Substitutions in a minibinder against outer membrane protein H

The target is outer membrane protein H from Flavobacteriia.

Target sequence: MKKLLFIIAVSVAGLGYAQTPQITDAQLENSRVISEKNDKLNAIVDQKVDQIMTLGNVDAKRRGELLELVHEKETQTLSVKRENLSDIAMQSKINDIRDSFETKLKAFLGEEKYAMVKNAISPK

Starting binder: SEEEAAAEQAEIPELLQEITFNSQQVINDVMSGKPDIYLILSVIATTKKALKLAKKHPKFKKQAENLKILLKALKELFKIPEANQ

The two are predicted to dock like this:
Amino acid sequence: MKKLLFIIAVSVAGLGYAQTPQITDAQLENSRVISEKNDKLNAIVDQKVDQIMTLGNVDAKRRGELLELVHEKETQTLSVKRENLSDIAMQSKINDIRDSFETKLKAFLGEEKYAMVKNAISPK
Amino acid sequence: SEEEAAAEQAEIPELLQEITFNSQQVINDVMSGKPDIYLILSVIATTKKALKLAKKHPKFKKQAENLKILLKALKELFKIPEANQ
């Protein structure tokens, strides 16, 4: 635990902003508030994680790994939808995000479990 | 294309500041016994985005190296049960 926190602190210092972050109190509070206001996103992520866990009969010990994958996919999708993109450009980026997620999910679940989950989630 | 590259280069410092602040908060949360798994995941996502952009621009090579180290450490932290309650 403490070794990881030290590595985090050192690598953050190497970004060039850790030594004297001249961030206003308002910017600090805004960053924290934005993270907390993503509770709706986090709830959707938890629901999708639970669905995949059930459908794929995934070992409970692996829930954290799946949570990371789903959270990344949902966060990226939301970010793209907030951009001022044409419909075609937005759909292209969303398709790339989905393809990347499906590749990672297949690697995580294995072929058999992925097929079970994919058919149930995407019957279209 | 030059305008897209300039926009990316302007965005990178903003992402680095966000990562710096939130990573410090991740550390503080863990040290106080109140880890925030969604903050950890959020910083992981922002770090991945910053790394993807920084790799494209040689002026951020040093930051890209530190972002790689940071990303790995955050993912390891996320895997510790005490940190992802």
């Amino acid at each position: 635990m403490k070794k990881l926190l030290f590595i985090i602190a050192v690598s953050v210092a190497g970004l060039g902003y850790a030594q004297t972050p001249q961030i206003t109190d308002a910017q600090l509070e805004n960053s924290r508030v934005i993270s907390e206001k993503n509770d709706k996103l986090n709830a959707i992520v938890d629901q999708k994680v639970d669905q995949i866990m059930t459908l794929g009969n995934v070992d409970a010990k692996r829930r954290g790994e799946l949570l990371e994958l789903v959270h990344e996919k949902e966060t990226q999708t939301l970010s793209v939808k907030r951009e001022n993109l044409s419909d075609i450009a937005m759909q292209s980026k969303i398709n790339d995000i989905r393809d990347s997620f499906e590749t990672k999910l297949k690697a995580f679940l294995g072929e058999e479990k992925y097929a079970m989950v994919k058919n149930a989630i995407s019957p279209k | 294309s030059e305008e897209e590259a300039a926009a990316e280069q302007a965005e990178i410092p903003e992402l680095l500041q966000e990562i710096t602040f939130n990573s410090q908060q991740v550390i503080n949360d863990v040290m106080s016994g109140k880890p925030d798994i969604y903050l950890i995941l959020s910083v992981i996502a922002t770090t991945k985005k910053a790394l993807k952009l920084a790799k494209k621009h040689p002026k951020f090579k040093k930051q890209a190296e530190n972002l790689k180290i940071l990303l790995k450490a955050l993912k390891e932290l996320f895997k510790i049960p005490e940190a992802n309650q």

Every structure here is computed, and every binding outcome is inferred from those structures rather than measured.

The first trial makes Q17M/E18F/F21I in the binder's first helix and S42G in its second. Beforehand, Q17 lies against target Y17, E18 has no steady partner, F21 grazes target I23 and S31, and S42 grazes target H71. With these substitutions in place, predicted binding rises. M17 keeps target Y17 and reaches I23 and Q27, F18 covers target S31, I34 and S35, and I21 settles against target I23, while G42 makes only glancing contact. The backbone of binder P13 also gains a hydrogen bond to target Y17, and binder I37 meets target L67. A broader nonpolar face on helix 1 is the likely benefit, though this trial cannot apportion the credit. This design becomes the reference.

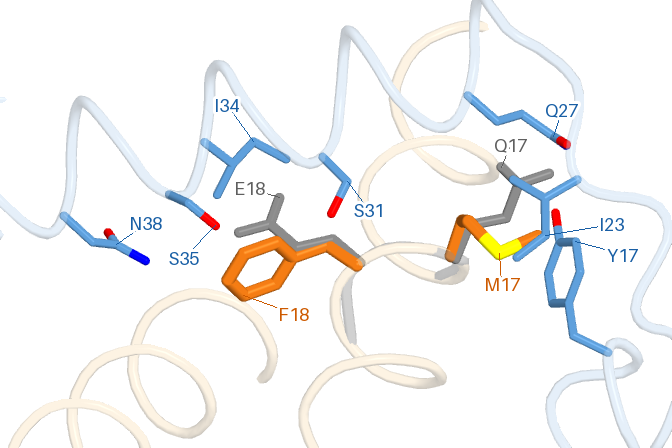
Q17M and E18F near target Y17, I23, Q27, S31, I34 and S35, with old side chains gray, new ones orange and target residues blue. Only one of the repeated predictions is pictured each time, with dashes for its possible hydrogen bonds; some don't hold up in repeat predictions, and the text doesn't count them.

The second trial is L16K, at a helix 1 leucine that rests against target L15 and Y17. The binder bearing L16K is predicted to engage the target less tightly than the reference does. The lysine finds no steady partner, and the binder sits differently on the target. A charged side chain is probably a poor match for a surface made of a leucine and an aromatic ring. L16 stays.

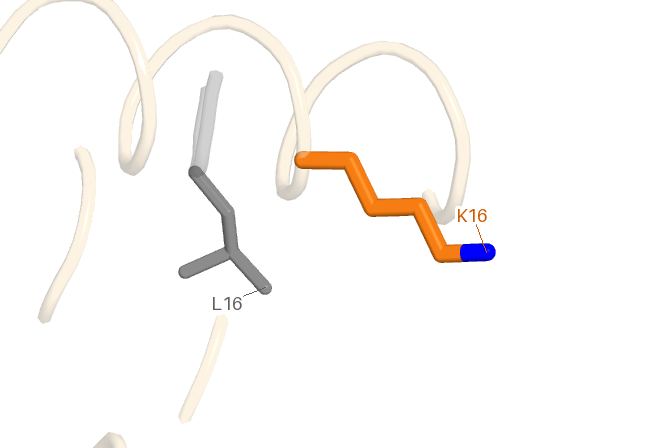
L16K, with the old binder laid onto the new pose.

The third trial combines I19F/A73F/F78K/E82L. In helix 1, I19 touches target L15; in helix 3, A73 touches target I7 and F78 lies over target G64 and E68; and the loop residue E82 just brushes target M1. Together, the substitutions weaken the computed affinity. F19 still meets target L15, F73 spreads over target L4, I7 and I8, K78 forms a salt bridge with target E68, and L82 reaches target G64 and E68. Despite these and other gains, the binder loses the P13 hydrogen bond, along with the contacts of F18 with target S35 and L41 with target E68. The added bulk may disturb the fit elsewhere, but no single substitution can be blamed, and none is kept.

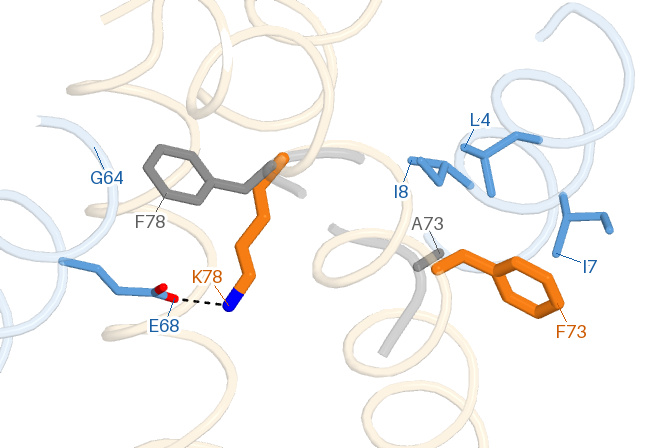
A73F and F78K with target L4, I7, I8, G64 and E68.

The fourth trial, F78Y, adds a hydroxyl to the helix 3 ring lying over target G64 and E68. Following F78Y, modelled affinity increases relative to the reference. The tyrosine keeps both contacts and forms a hydrogen bond to the backbone of target G64. The gain plausibly comes from adding a polar anchor without giving up the ring's packing. Y78 is carried forward in the new reference.

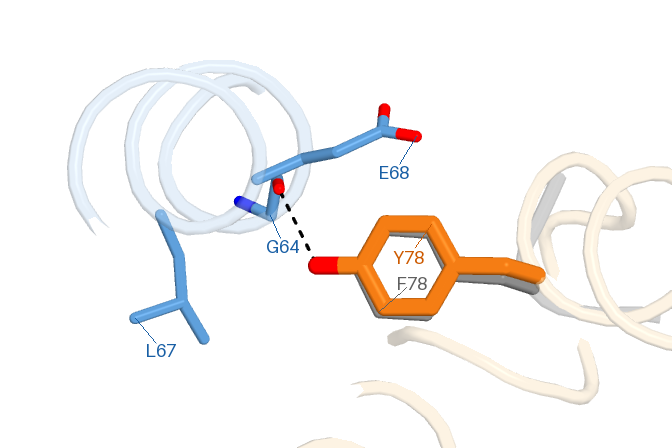
F78Y with target G64, L67 and E68.

The fifth trial, Y38F, removes a hydroxyl in helix 2. Y38 sits against target N42, D46 and L67 and makes hydrogen bonds to D46 and R63. With Y38F in place, predicted binding falls sharply. The phenylalanine keeps the packing and even adds target H71, but both hydrogen bonds are gone. The hydroxyl therefore seems essential here, since a bare ring offers the target's charged groups no comparable partner. The reference keeps Y38.

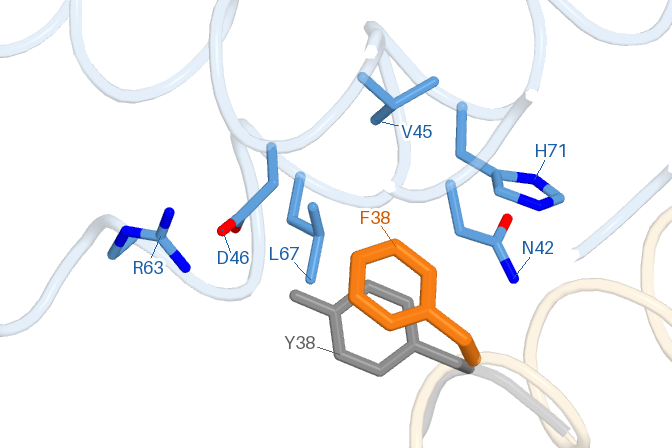
Y38F among target N42, D46, R63, L67 and H71.

The sixth trial is E14M, at a helix 1 glutamate that leans on target N30. The binder bearing E14M is expected to hold the target far less tightly than the reference does. Methionine makes no steady contact, and binder Y38 loses its hydrogen bond to target R63. A carboxylate probably suits the asparagine's amide better than a nonpolar chain does, and the change at Y38 suggests an effect beyond the immediate site. E14 is retained.

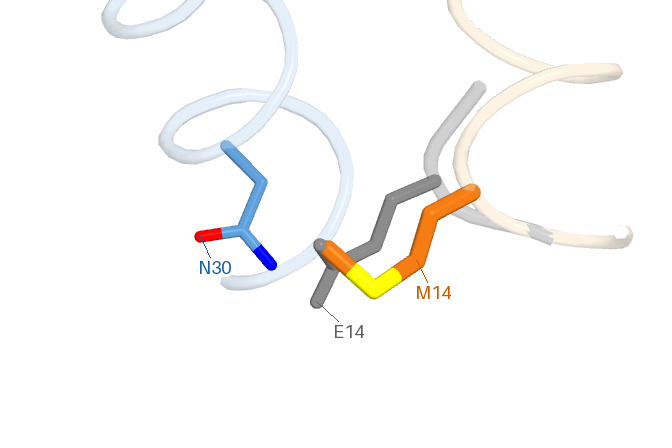
E14M beside target N30.

The seventh trial, F18E, restores the starting residue where the helix 1 phenylalanine covers target S31, I34 and S35. This substitution greatly weakens predicted affinity. Glutamate only skims target I34, and among other changes the bond from binder Y38 to target R63 is lost again. This stretch of target helix appears to favor a broad nonpolar ring over a charge that is costly to take out of water. The reversion isolates F18 as an important part of the first trial's set, and it stays.

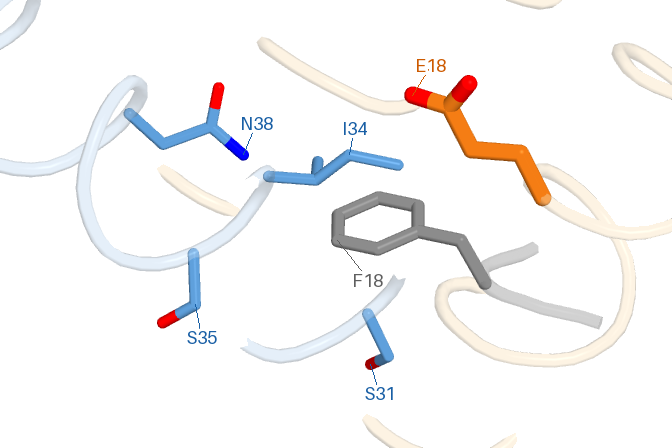
F18E with target S31, I34, S35 and N38.

The eighth trial is L41N, at a helix 2 leucine nestled among target L67, E68 and H71. With asparagine in its place, computed binding drops steeply. N41 hardly reaches target L67 and H71, binder I37 loses target L67, and binder M17 comes away from target Y17 and I23. Asparagine is branched like leucine but smaller and polar, so it likely cannot supply the hydrophobic contact that seats this helix. L41 remains.

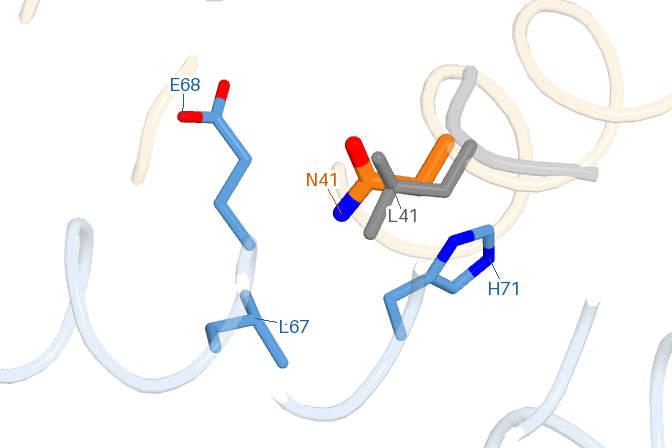
L41N with target L67, E68 and H71.

The ninth trial, V30F, enlarges a helix 1 residue that touches target M1 and L5. The binder bearing V30F is predicted to engage the target about as tightly as the reference does. The ring has the same partners as the valine, while binder L77 gains target I8 and binder N66 loses target S11. There seems to be room by the target's N terminus, but little reward for filling it. The reference is unchanged.

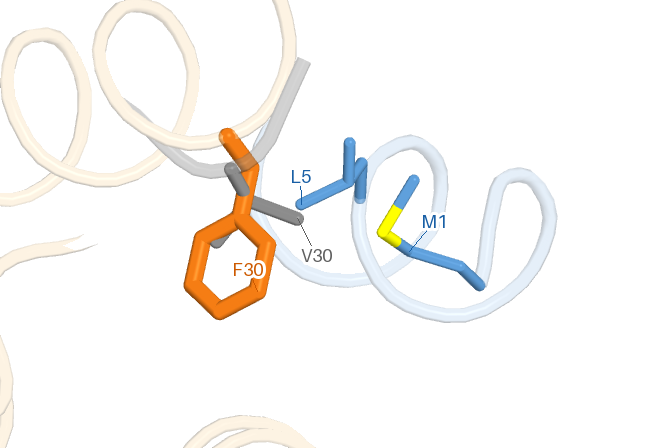
V30F beside target M1 and L5.

The tenth trial, Y78T, replaces the helix 3 tyrosine that covers target G64 and E68 and bonds to the G64 backbone. The substitution markedly weakens modelled affinity. Threonine makes a hydrogen bond to target E68 but gives up the packing and the backbone bond, and binder L77 loses target L5. A hydroxyl alone is apparently not enough, and the ring is probably needed both to cover the glycine and to position that hydroxyl. Y78 stays.

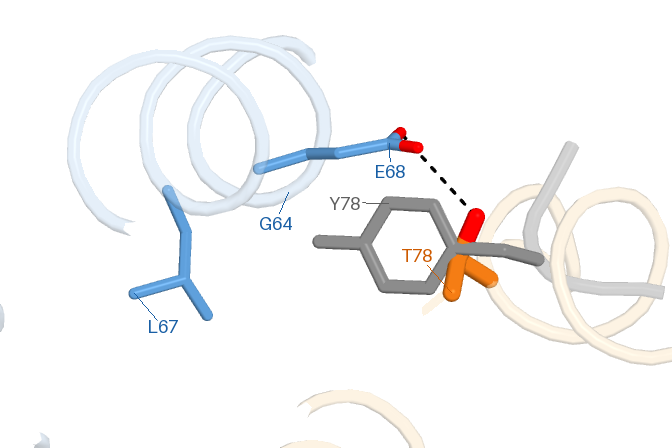
Y78T with target G64, L67 and E68.

The eleventh trial makes I19F on its own, at the helix 1 isoleucine touching target L15. Following I19F, predicted affinity decreases greatly from that of the reference. The ring still meets target L15, but binder L16 and M17 both lose target Y17, and binder E14 loses target N30. The larger side chain may push its neighbors off their partners. It could also have contributed to the third trial's result, and it is not kept.

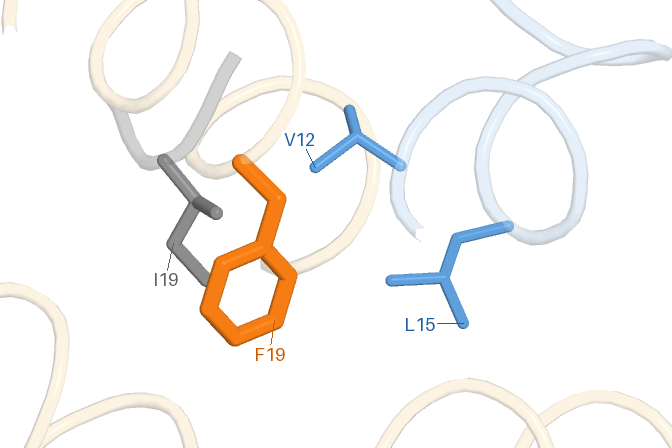
I19F near target V12 and L15.

The twelfth trial is A83F, in the binder's C-terminal loop, where the alanine has no steady target contact. With A83F in place, expected binding falls a long way. The ring merely brushes target R63. Binder Y38 and K48 gain contacts, while binder E14, M17 and F18 lose target N30, Q27 and I34, respectively. The local contacts do not explain so large a drop, though a shift away from helix 1 might. A83 is retained.

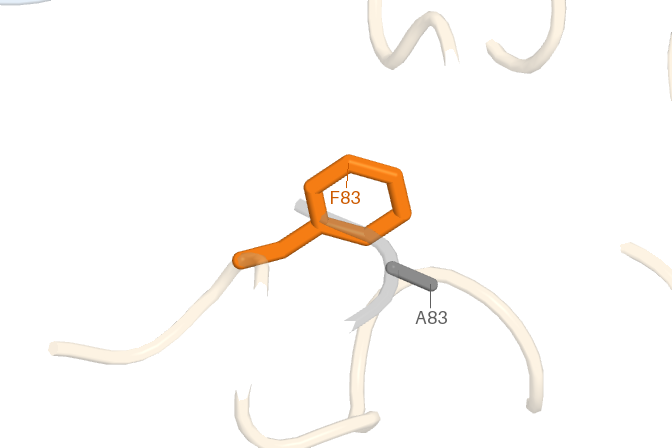
A83F, with the old binder laid onto the new pose.

The thirteenth trial combines L16M/M17Q/F18Q/I69T. In helix 1, L16 touches target L15 and Y17, M17 touches target Y17, I23 and Q27, and F18 covers target S31, I34 and S35; in helix 3, I69 grazes target I7 and S11. The binder bearing this set is computed to engage the target much less tightly than the reference does. M16 and T69 keep their predecessors' contacts, but Q17 only skims target Y17 and Q18 has no steady partner. The two polar glutamines are the likeliest cause, though neither is isolated here. The set is dropped.

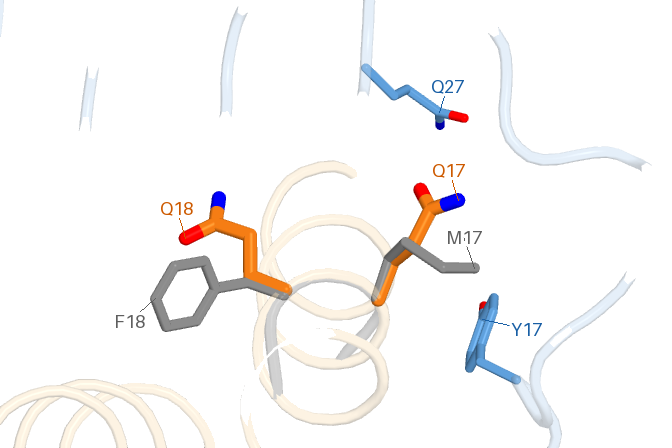
M17Q and F18Q with target Y17 and Q27.

The fourteenth trial, M17R, changes only the methionine that spans target Y17, I23 and Q27. It strongly weakens predicted affinity. Arginine holds on to target Y17 alone, and neighboring binder F18 loses target S31 and S35. Both side chains are long and flexible, so methionine's nonpolar character is probably what suits this site. M17 stays.

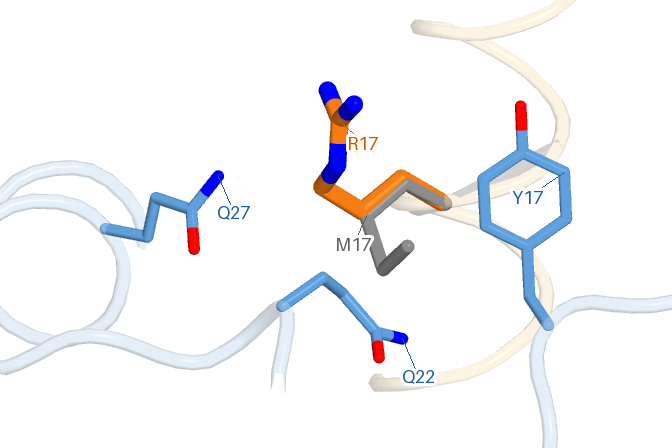
M17R with target Y17, Q22 and Q27.

The fifteenth trial is L74V, at a helix 3 leucine in contact with target I8. Following L74V, computed affinity decreases sharply against the reference. Valine still touches target I8 and binder I21 gains target L28, but binder E14 loses target N30 and binder F18 loses target S31 and S35. The contact at the site itself offers no explanation. Valine is shorter, beta-branched and less favorable in helices, so it may alter how the bundle sits. L74 is kept.

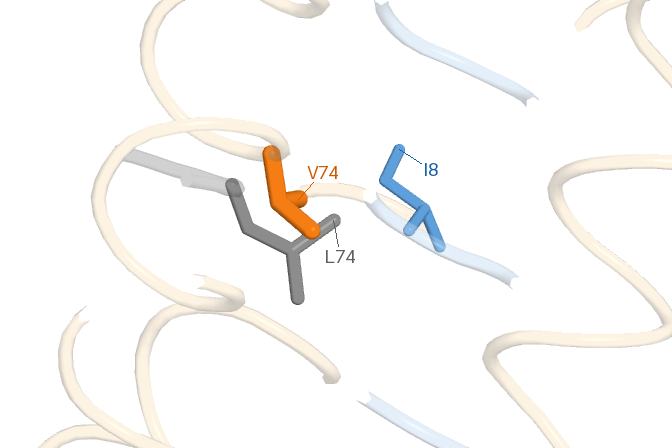
L74V beside target I8.

The sixteenth trial, I69S, replaces the helix 3 isoleucine that grazes target I7 and S11. With I69S in place, predicted binding stays about level. Serine makes the same glancing contacts, which suggests that this position lies at the rim, where size and polarity matter little. The reference keeps I69.

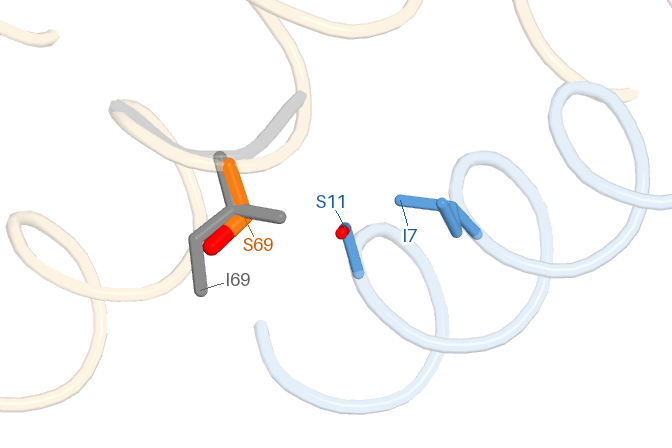
I69S near target I7 and S11.

The seventeenth trial, K49E, reverses the charge of a helix 2 lysine with no steady target contact. The binder bearing K49E is predicted to engage the target more tightly than the reference does. E49 forms a hydrogen bond to target S79, binder A45 meets target T75, and binder K52 makes a salt bridge with target E83. Lysine also reached S79 in several variants that fared poorly, so a bond there is no guarantee. The benefit more likely comes from engaging this whole stretch of helix 2 while the main anchors hold. E49 is carried forward.

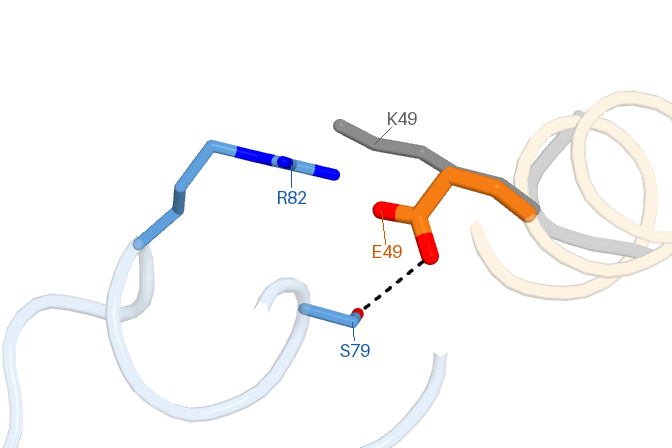
K49E with target S79 and R82.

The best design overall carries Q17M/E18F/F21I/S42G/K49E/F78Y. It is predicted to bind far better than the starting binder, and its interface is modelled with confidence.

Final binder: SEEEAAAEQAEIPELLMFITINSQQVINDVMSGKPDIYLILGVIATTKEALKLAKKHPKFKKQAENLKILLKALKELYKIPEANQ

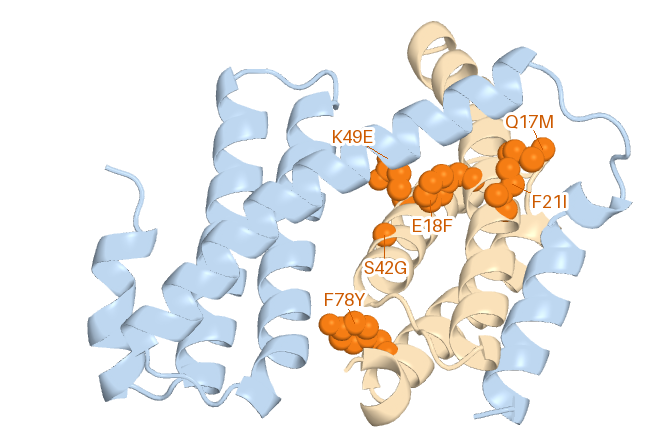
The whole final complex, with the target pale blue, the binder pale orange and side chains that differ from the start as orange spheres.

For this target, the predictions favor a largely nonpolar face on binder helix 1: L16 against target L15 and Y17, M17 against target Y17 and Q27, F18 across target S31, I34 and S35, and isoleucine rather than a ring at position 19. They also favor leucines at binder 41, against target L67, E68 and H71, and at binder 74, against I8 in the target's hydrophobic N-terminal helix.

Around this packing, they favor well-placed polar groups. Binder Y38 bonds to target D46 and R63, and binder Y78 to the backbone of target G64, each using both ring and hydroxyl. Glutamates at binder 14 and 49 meet target N30 and S79, while binder K48 and K52 pair with target E72 and E83, although those lysines were never varied.

The predictions disfavor charged or polar replacements at the nonpolar anchors, loss of the tyrosines or of E14, shortening L74 to valine, and phenylalanine at binder 19 or 83. Binder positions 30 and 69 tolerate the single substitutions tried, without gain. New contacts appear to help most when the established ones survive.